# Sequence changes in a minibinder against a Rosa leucine-rich repeat protein

## Sequences and site

The target is a putative leucine-rich repeat domain-containing protein from Rosa, and the binder is a 70-residue minibinder. The structures and binding effects below, however plausible, are computed, not measured.

Target: MELVTVLNIFTSIDFSCNRFNGSIPEKIGELKSLHALNLSNNALTGVVPSSLCNLSQLESLDLSKNKLSGQIPPALTKLTFLAFLNLSYNQLVGRIPSGAQFSTFDAASFKGNKGLWGLH

Starting binder: QNRLDLEFIVVVQARLADRLGGANRVTVEGDTARGVFFRDLSLTEAFDLAQPHIEEFAGHPLTISARRRQ

Here is the predicted structure of the unmutated complex.
Amino acid sequence: MELVTVLNIFTSIDFSCNRFNGSIPEKIGELKSLHALNLSNNALTGVVPSSLCNLSQLESLDLSKNKLSGQIPPALTKLTFLAFLNLSYNQLVGRIPSGAQFSTFDAASFKGNKGLWGLH
Amino acid sequence: QNRLDLEFIVVVQARLADRLGGANRVTVEGDTARGVFFRDLSLTEAFDLAQPHIEEFAGHPLTISARRRQ
């Protein structure tokens, strides 16, 4: 029995660059095994669901280039493995959360949201 | 809500897995992809289609994507 081969466990959803509209469903927080989520470059509206904080294994989140509104959920600071975030070019408002890994994301991650403010 | 004609693509990297089943299941040696064409698919429906694959292939590298068919 050979045991030297190692596979990286990585679950990814890429629905970017389509014409999806409507809101991001709150049930997305049930996909607990998800490591990467890309919904960029669609016509999505509504809020960034706070249930995303339930995706404790999430490493990459791209929601850029949509029509998302409301505040960035502060609970997203609980995503301790998140290494890539892109929320640019939306209609987000309010304070950029200032906890944990959020302080490491570049300003480019938040660009194009006239209503966002805060240190980054 | 806009519904789209999409190619829903499931990619499973499972070298030793072998599966028989519907259009949303793909099993071969090495990396593989299988496209399934859906008419009039919403984002909610796309997540509903993705969820069983995430559960079935837990512990294996998995990429689920959707792209417009043109």

The site on the target combines a strand (F10 to D14), a short helical stretch (K27, I28, E30) and the surrounding loops. Target F15, F20, P25, L31 and L39 offer greasy surface, while D14, R19, K27 and E30 carry charge. The binder meets it with three elements. Strand 4 (L62, I64, A66) pairs backbone to backbone with target F10, S12 and D14. Helix 1 (L43, A46, F47, I54) covers the greasy surface, and D48 forms a salt bridge with target K27. Strand 1 (L4, L6, F8) reaches target R19, F20 and F15.

Each trial mutates the parent, the best design so far. The first parent is the starting binder.

## Trial 1: L62F, T63Q, R67L

All three mutations lie on strand 4. L62 pairs through its backbone with target F10 and S12, T63 packs against target S12, and R67 only grazes target N18.

Bearing these substitutions, the binder is predicted to bind the target less strongly, and the parent stays. The model gives no dependable pose, so new contacts cannot be read. The larger side chains at 62 and 63 may crowd the paired strands.

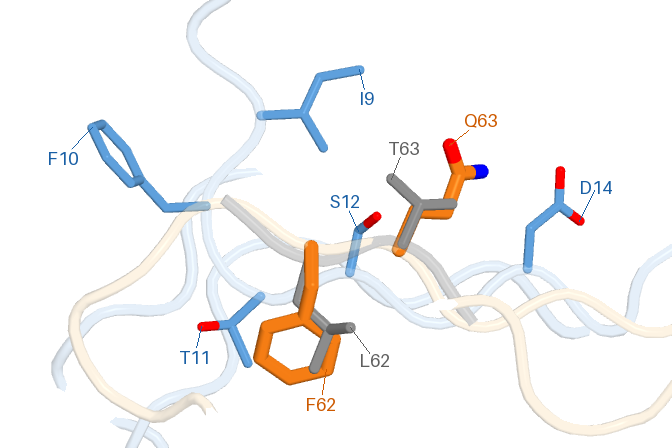
Close-up of L62F and T63Q, with the old side chains gray, the new ones orange and target residues I9, F10, T11, S12 and D14 blue. In every panel, a dashed line is a polar contact in that particular model; the text counts only contacts that most of the models share.

## Trial 2: L43I, A50D, I54V

These mutations sit on helix 1. L43 packs against target F15, F20, I24, P25, L39 and L44. A50 lightly meets target I13, and I54 covers target T11, I13 and L31.

The triple variant's engagement with the target likely fades sharply, so the parent stays. No trustworthy pose emerges. A50D sets a charge near greasy I13, a plausible cost, though the trial cannot separate it from the other two mutations.

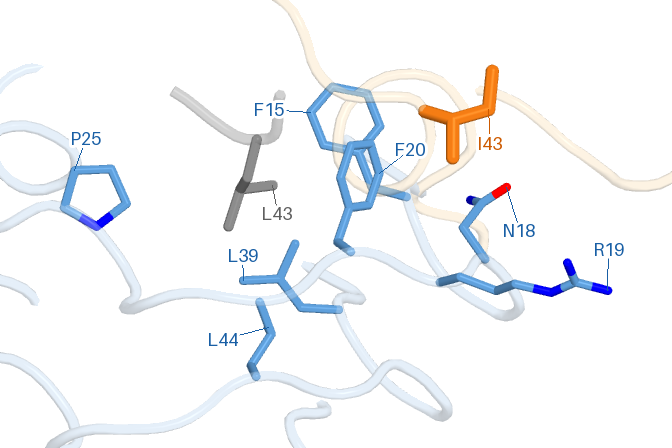
Close-up of L43I, laid onto the earlier design's pose, with target residues including F15, F20, P25 and L39.

## Trial 3: L6A, A50L

L6, on strand 1, packs against target F20. A50, on helix 1, lightly meets target I13.

The L6A/A50L variant shows much poorer predicted binding, and the parent is kept. Its placement on the target is too uncertain to interpret. Alanine offers F20 less greasy surface than leucine, which may contribute, but A50L could matter as much.

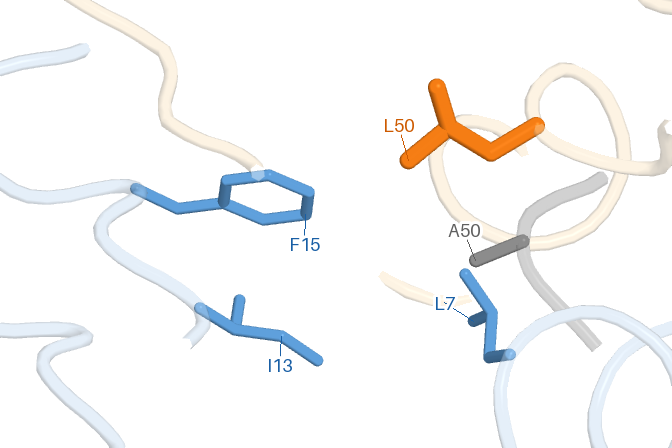
Close-up of A50L, with target residues L7, I13 and F15.

## Trial 4: F47L, R67H

F47, on helix 1, packs against target I13, F15, P25, I28, L31, L37 and L39. R67, on strand 4, grazes target N18.

Bearing F47L and R67H, the binder is predicted to bind the target with about unchanged strength, and the parent stays. L47 keeps only F15, P25 and I28, H67 still grazes N18, and L62 now packs against T11. Leucine is smaller than phenylalanine but still greasy, which may be why the loss of contacts costs little.

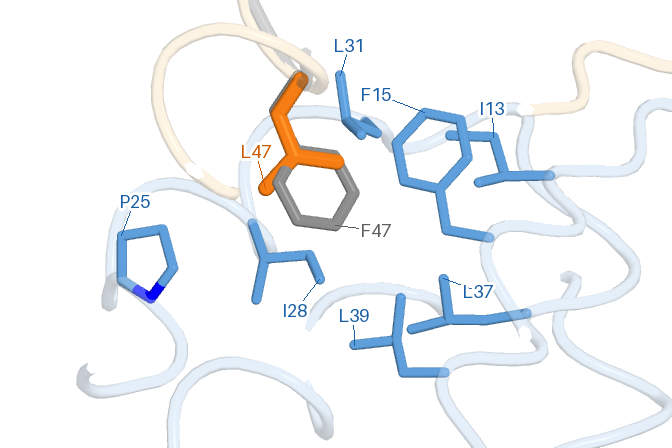
Close-up of F47L, with target residues including I13, F15, P25, I28 and L31.

## Trial 5: A46Y, L62F, A66G

A46, on helix 1, packs against target F15 and F20. On strand 4, L62 pairs with target F10 and S12, while A66 pairs with D14, packs against F15 and makes a backbone hydrogen bond to N18.

The triple variant's engagement with the target likely fades heavily, leaving the parent in place. The modelled pose is unreliable. Tyrosine is far bulkier than alanine and may not fit between F15 and F20, but the other two mutations may share the blame.

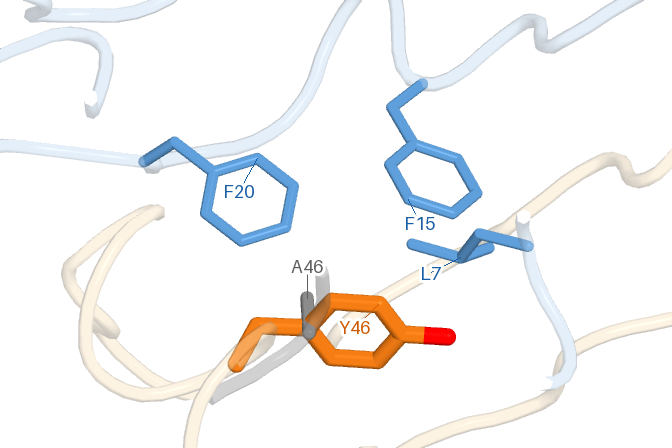
Close-up of A46Y, with target residues L7, F15 and F20.

## Trial 6: L43P, G59S

L43 is the helix 1 residue that packs against target F15, F20, I24, P25, L39 and L44. G59, in a loop, grazes target I9.

The L43P/G59S variant shows far poorer predicted binding, and the parent stays. No settled pose is available. Proline fits badly within helices, so L43P may disturb helix 1 as well as remove leucine's contacts.

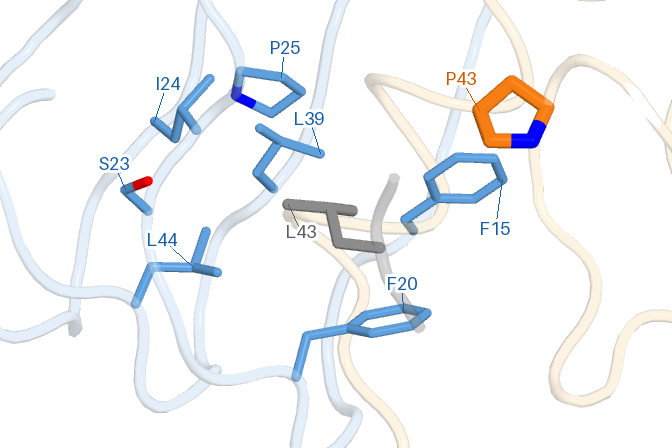
Close-up of L43P, laid onto the earlier design's pose, with target residues including F15, F20, P25 and L39.

## Trial 7: L6V, F47R, R67E

L6 packs against target F20, F47 fills the greasy patch from I13 to L39, and R67 grazes N18.

Bearing L6V, F47R and R67E, the binder is predicted to bind the target much less strongly, so the parent stays. The new contacts remain unknown, as the pose is not dependable. A likely factor is the positive charge that F47R brings to a greasy patch.

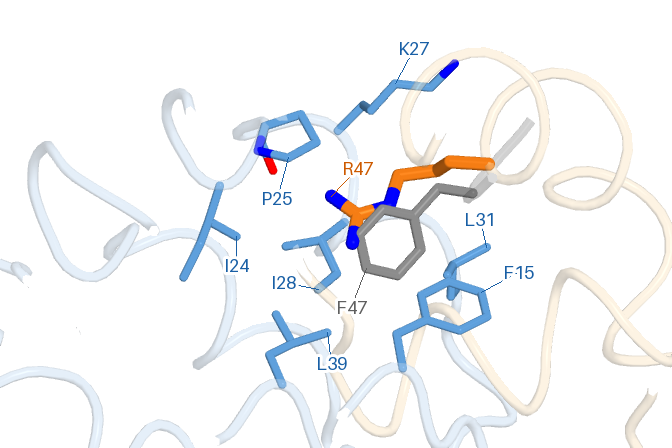
Close-up of F47R, laid onto the earlier design's pose, with target residues including F15, P25, K27, I28 and L31.

## Trial 8: N2T, A46V

N2, in the loop before strand 1, grazes target N21. A46 packs against target F15 and F20.

The N2T/A46V variant's engagement with the target likely fades by a wide margin, and the parent is retained. The model cannot place the variant securely. Both changes are modest, and the contacts do not explain so large a drop.

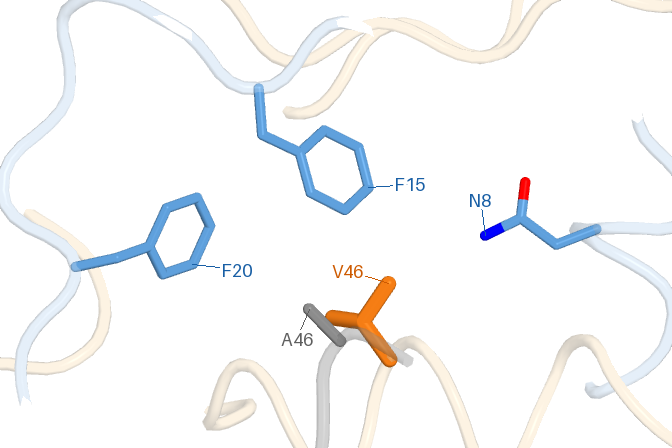
Close-up of A46V, with target residues N8, F15 and F20.

## Trial 9: L43Y, L62N

L43 packs against the target's greasy surface around F15, F20 and P25. L62 pairs through its backbone with target F10 and S12.

The L43Y/L62N variant shows much poorer predicted binding, and the parent stays. Its pose is too doubtful to supply contacts. Both mutations replace a greasy side chain with a more polar one, a possible cause that the trial cannot assign to either position.

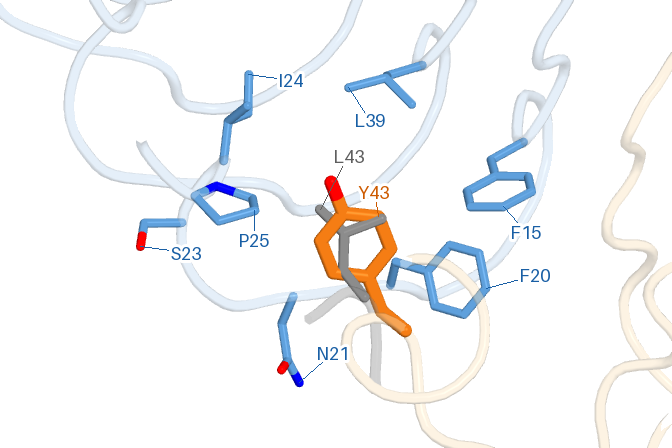
Close-up of L43Y, with target residues including F15, F20, I24, P25 and L39.

## Trial 10: L43I, F47G

L43 and F47 are the two helix 1 residues with the broadest greasy contacts, both reaching target F15, P25 and L39.

Bearing L43I and F47G, the binder is predicted to bind the target far less strongly, and the parent remains. The model yields no firm pose. Glycine has no side chain with which to cover the patch under F47, a probable contributor, though L43I accompanies it.

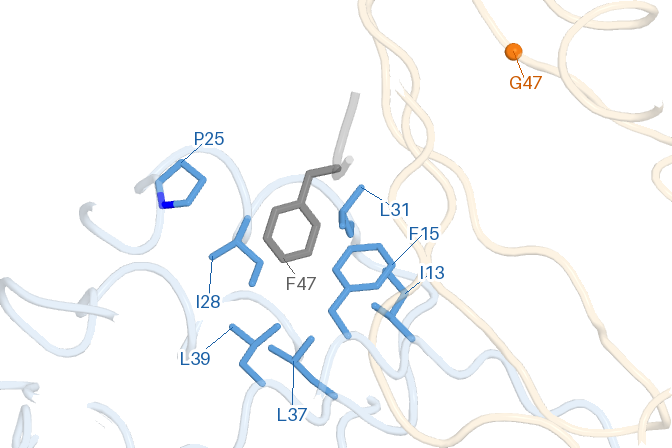
Close-up of F47G, laid onto the earlier design's pose, with target residues including I13, F15, P25, I28 and L31.

## Trial 11: T44F, I54L

T44, on helix 1, grazes target P25. I54, further along the helix, packs against target T11, I13 and L31.

The T44F/I54L variant's engagement with the target likely fades greatly, so the parent stays. The pose cannot be trusted. Both new side chains are greasy, and the contacts leave the size of the loss unexplained.

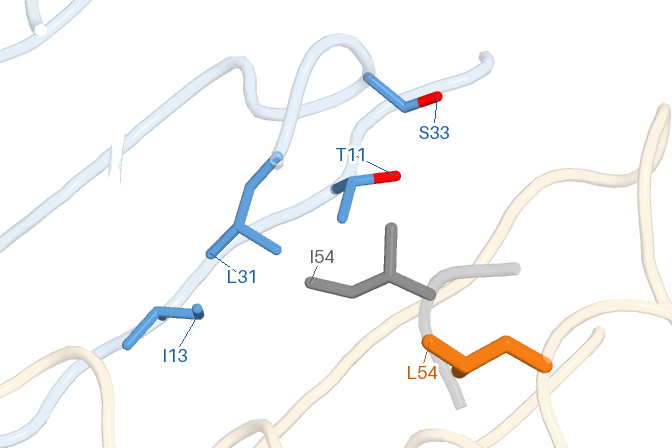
Close-up of I54L, laid onto the earlier design's pose, with target residues T11, I13, L31 and S33.

## Trial 12: T44D, P61T

T44 grazes target P25. P61, in the loop before strand 4, grazes target N8 and F10.

The T44D/P61T variant shows better predicted binding and becomes the new parent, with both mutations carried forward. D44 forms a salt bridge with target K27, T61 packs against F10, and T63 loses its packing on S12. The attraction between opposite charges may help, but P61T arrives with it and either could be responsible.

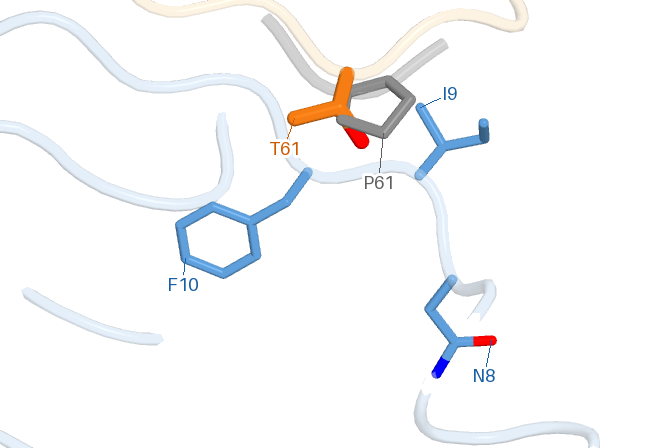
Close-up of P61T, with target residues N8, I9 and F10.

## Trial 13: L6K, R67K

L6 packs against target F20, and R67 grazes target N18.

Bearing L6K and R67K, the binder is predicted to bind the target less strongly, and the trial 12 parent stays. K6 has no lasting target contact, while K67 still grazes N18. A46 gains packing on F20, but F8 loses F15 and R68 loses its backbone hydrogen bond to N18. A charged lysine is a poor replacement for leucine beside F20, the likelier cause since R67K preserves the charge.

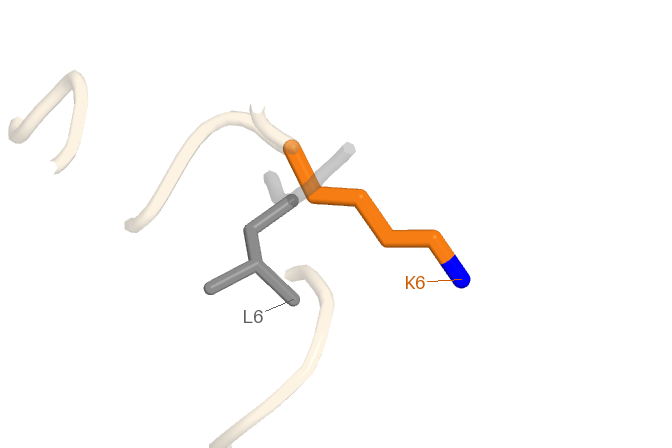
Close-up of L6K, with the old binder laid onto the new pose and no target residue close enough to be drawn.

## Trial 14: N2D, F8Q, R68K

N2 grazes target N21, and F8 packs against target F15. R68, on strand 4, hydrogen-bonds through its side chain to the backbone of target C17 and through its own backbone to N18. It also packs against N18, close to the like-charged R19.

The triple variant's engagement with the target likely fades severely, and the parent is unchanged. No credible pose results. Polar glutamine is a weaker partner for F15 than an aromatic ring, one possible cause among three mutations.

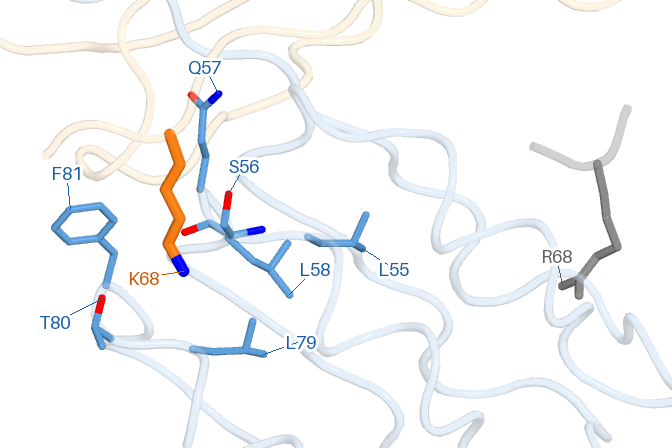
Close-up of R68K, laid onto the earlier design's pose, with target residues including L55, Q57, L58, L79 and F81.

## Trial 15: P52A, L62V, R68S

P52, on helix 1, has no lasting target contact. L62 pairs with target F10 and S12 and packs against T11. R68 bonds to C17 and N18, near R19.

The P52A/L62V/R68S variant shows much better predicted binding and becomes the parent, carrying all three mutations forward. V62 keeps the strand pairing, and S68 hydrogen-bonds to N18. Q1 and N2 gain hydrogen bonds to the backbone of S23 and R19, and N2 packs against F20. L43, I54 and I64 each lose one contact. Alanine suits a helix better than proline, which may help, but no variant isolates it.

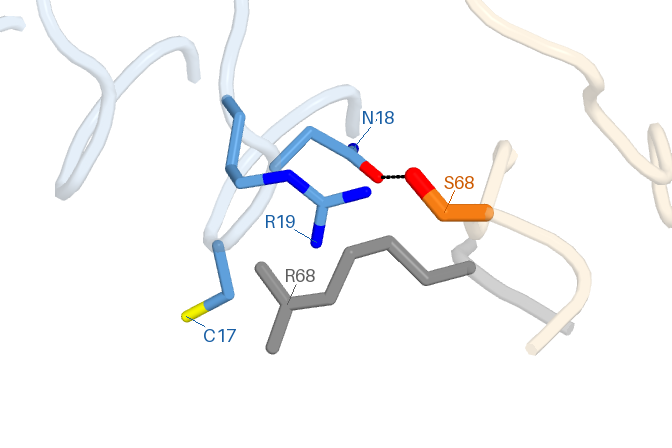
Close-up of R68S, with target residues C17, N18 and R19.

## Trial 16: L16V, T61F, S65H

L16, in a loop, packs against target L7. T61 packs against target F10 and hydrogen-bonds to the backbone of N8 and F10. S65, on strand 4, packs against D14.

Bearing L16V, T61F and S65H, the binder is predicted to bind the target less strongly, and the trial 15 parent stays. V16 loses L7, and F61 packs against I9 and F10 without the hydrogen bonds. H65 adds one to D14. The shorter valine's lost contact is one possible cost, but the mutations are not separated.

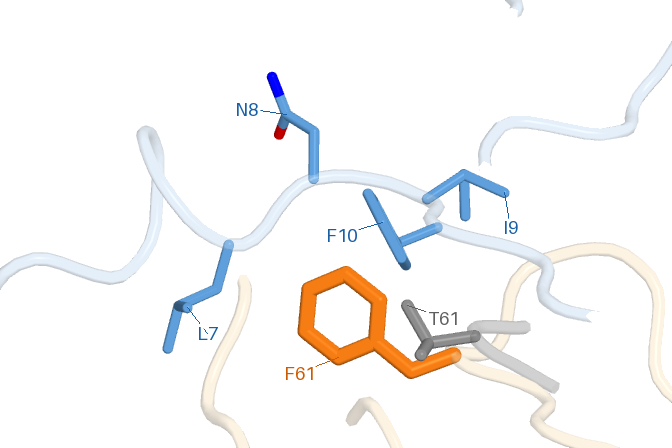
Close-up of T61F, with target residues L7, N8, I9 and F10.

## Trial 17: F8L, L41A, R67E

F8 packs against target F15. L41, on strand 3, grazes target F20, and R67 grazes target N18.

The triple variant's engagement with the target likely fades, and the parent holds. L8 has no lasting target contact, A41 still grazes F20, and E67 touches N18 and F20 lightly. T63 loses S12. Leucine lacks the aromatic ring that F8 offers F15, a probable contributor.

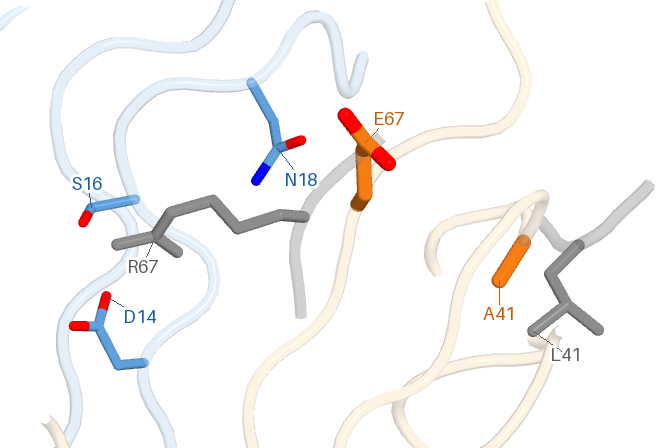
Close-up of R67E and L41A, with target residues D14, S16 and N18.

## Trial 18: Q13P, S68R

Q13, on strand 1, has no lasting target contact. S68 hydrogen-bonds to target N18 through both its backbone and its side chain.

The Q13P/S68R variant shows much better predicted binding and becomes the parent, with both mutations carried forward. R68 keeps the backbone hydrogen bond and packs against N18 and R19, despite sharing R19's charge. I64 regains F15, while D44 loses K27 and T63 loses S12. Arginine's longer side chain can cover more surface, a possible gain, but the contacts do not reveal what Q13P contributes.

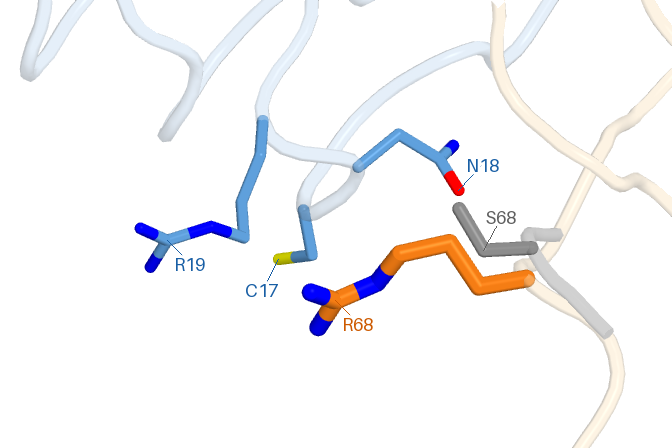
Close-up of S68R, with target residues C17, N18 and R19.

## Trial 19: Q51E, T61P, V62L

Q51, on helix 1, packs against target L31. T61 packs against F10 and hydrogen-bonds to the backbone of N8 and F10. V62 pairs with F10 and S12.

Bearing Q51E, T61P and V62L, the binder is predicted to bind the target with about unchanged strength, so the trial 18 parent stays. E51 keeps L31 but sits near like-charged E30. P61 only grazes N8 and F10, while L62 keeps the pairing and adds T11. I54 trades I13 for L31. These small gains and losses may offset one another.

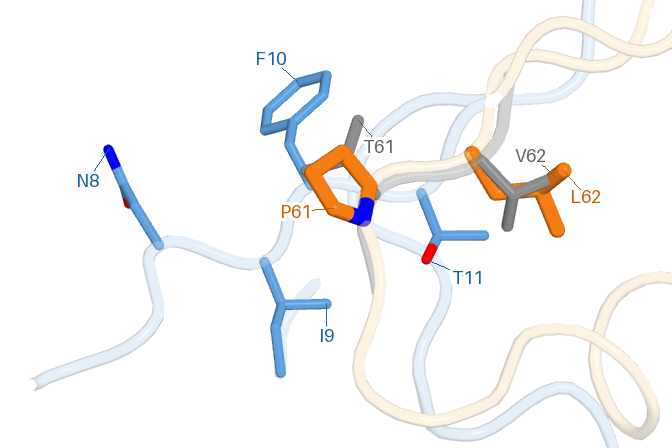
Close-up of V62L and T61P, with target residues N8, I9, F10 and T11.

## Final design

The best design overall is the trial 18 variant, with much stronger predicted binding than the starting binder. It differs by Q13P, T44D, P52A, P61T and L62V; position 68 is arginine again.

Final binder: QNRLDLEFIVVVPARLADRLGGANRVTVEGDTARGVFFRDLSLDEAFDLAQAHIEEFAGHTVTISARRRQ

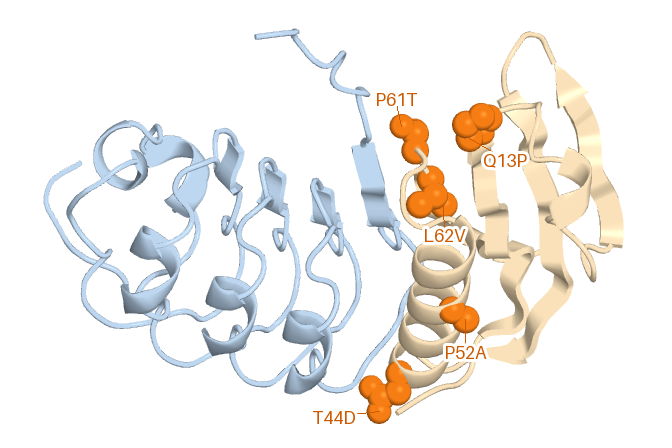
The whole final complex, with the target pale blue, the binder pale orange and the side chains that differ from the start shown as orange spheres.

## What this target wants from a binder

The predictions favor a greasy helix face against target F15, P25, L31 and L39. Position 47 carries most of it: phenylalanine and leucine score alike in the models, whereas arginine and glycine appear only in much weaker variants. Leucine at 43 and isoleucine at 54 are best kept, since even similar greasy replacements occur only in losing combinations. Alanine is the safest choice at 46 and 50, where every larger side chain tried accompanies a large predicted loss.

On strand 1, the predictions favor leucine at 6 facing F20 and phenylalanine at 8 facing F15. Asparagine at 2 also belongs in the final interface, bonding to R19 and N21.

Strand 4 should keep its backbone pairing with F10, S12 and D14. Valine or leucine suits position 62, while phenylalanine and asparagine appear only in weaker variants. Threonine and proline both seem workable at 61. Position 68 is less clear: serine and arginine each arrive in improved designs, and lysine in a much weaker one.

For charge, an acid facing K27 is sensible. D48 holds that salt bridge in the final model, whereas D44's contact does not last. Charges are best kept off the greasy patch. Because nearly every trial combines mutations, these are leanings, not isolated effects.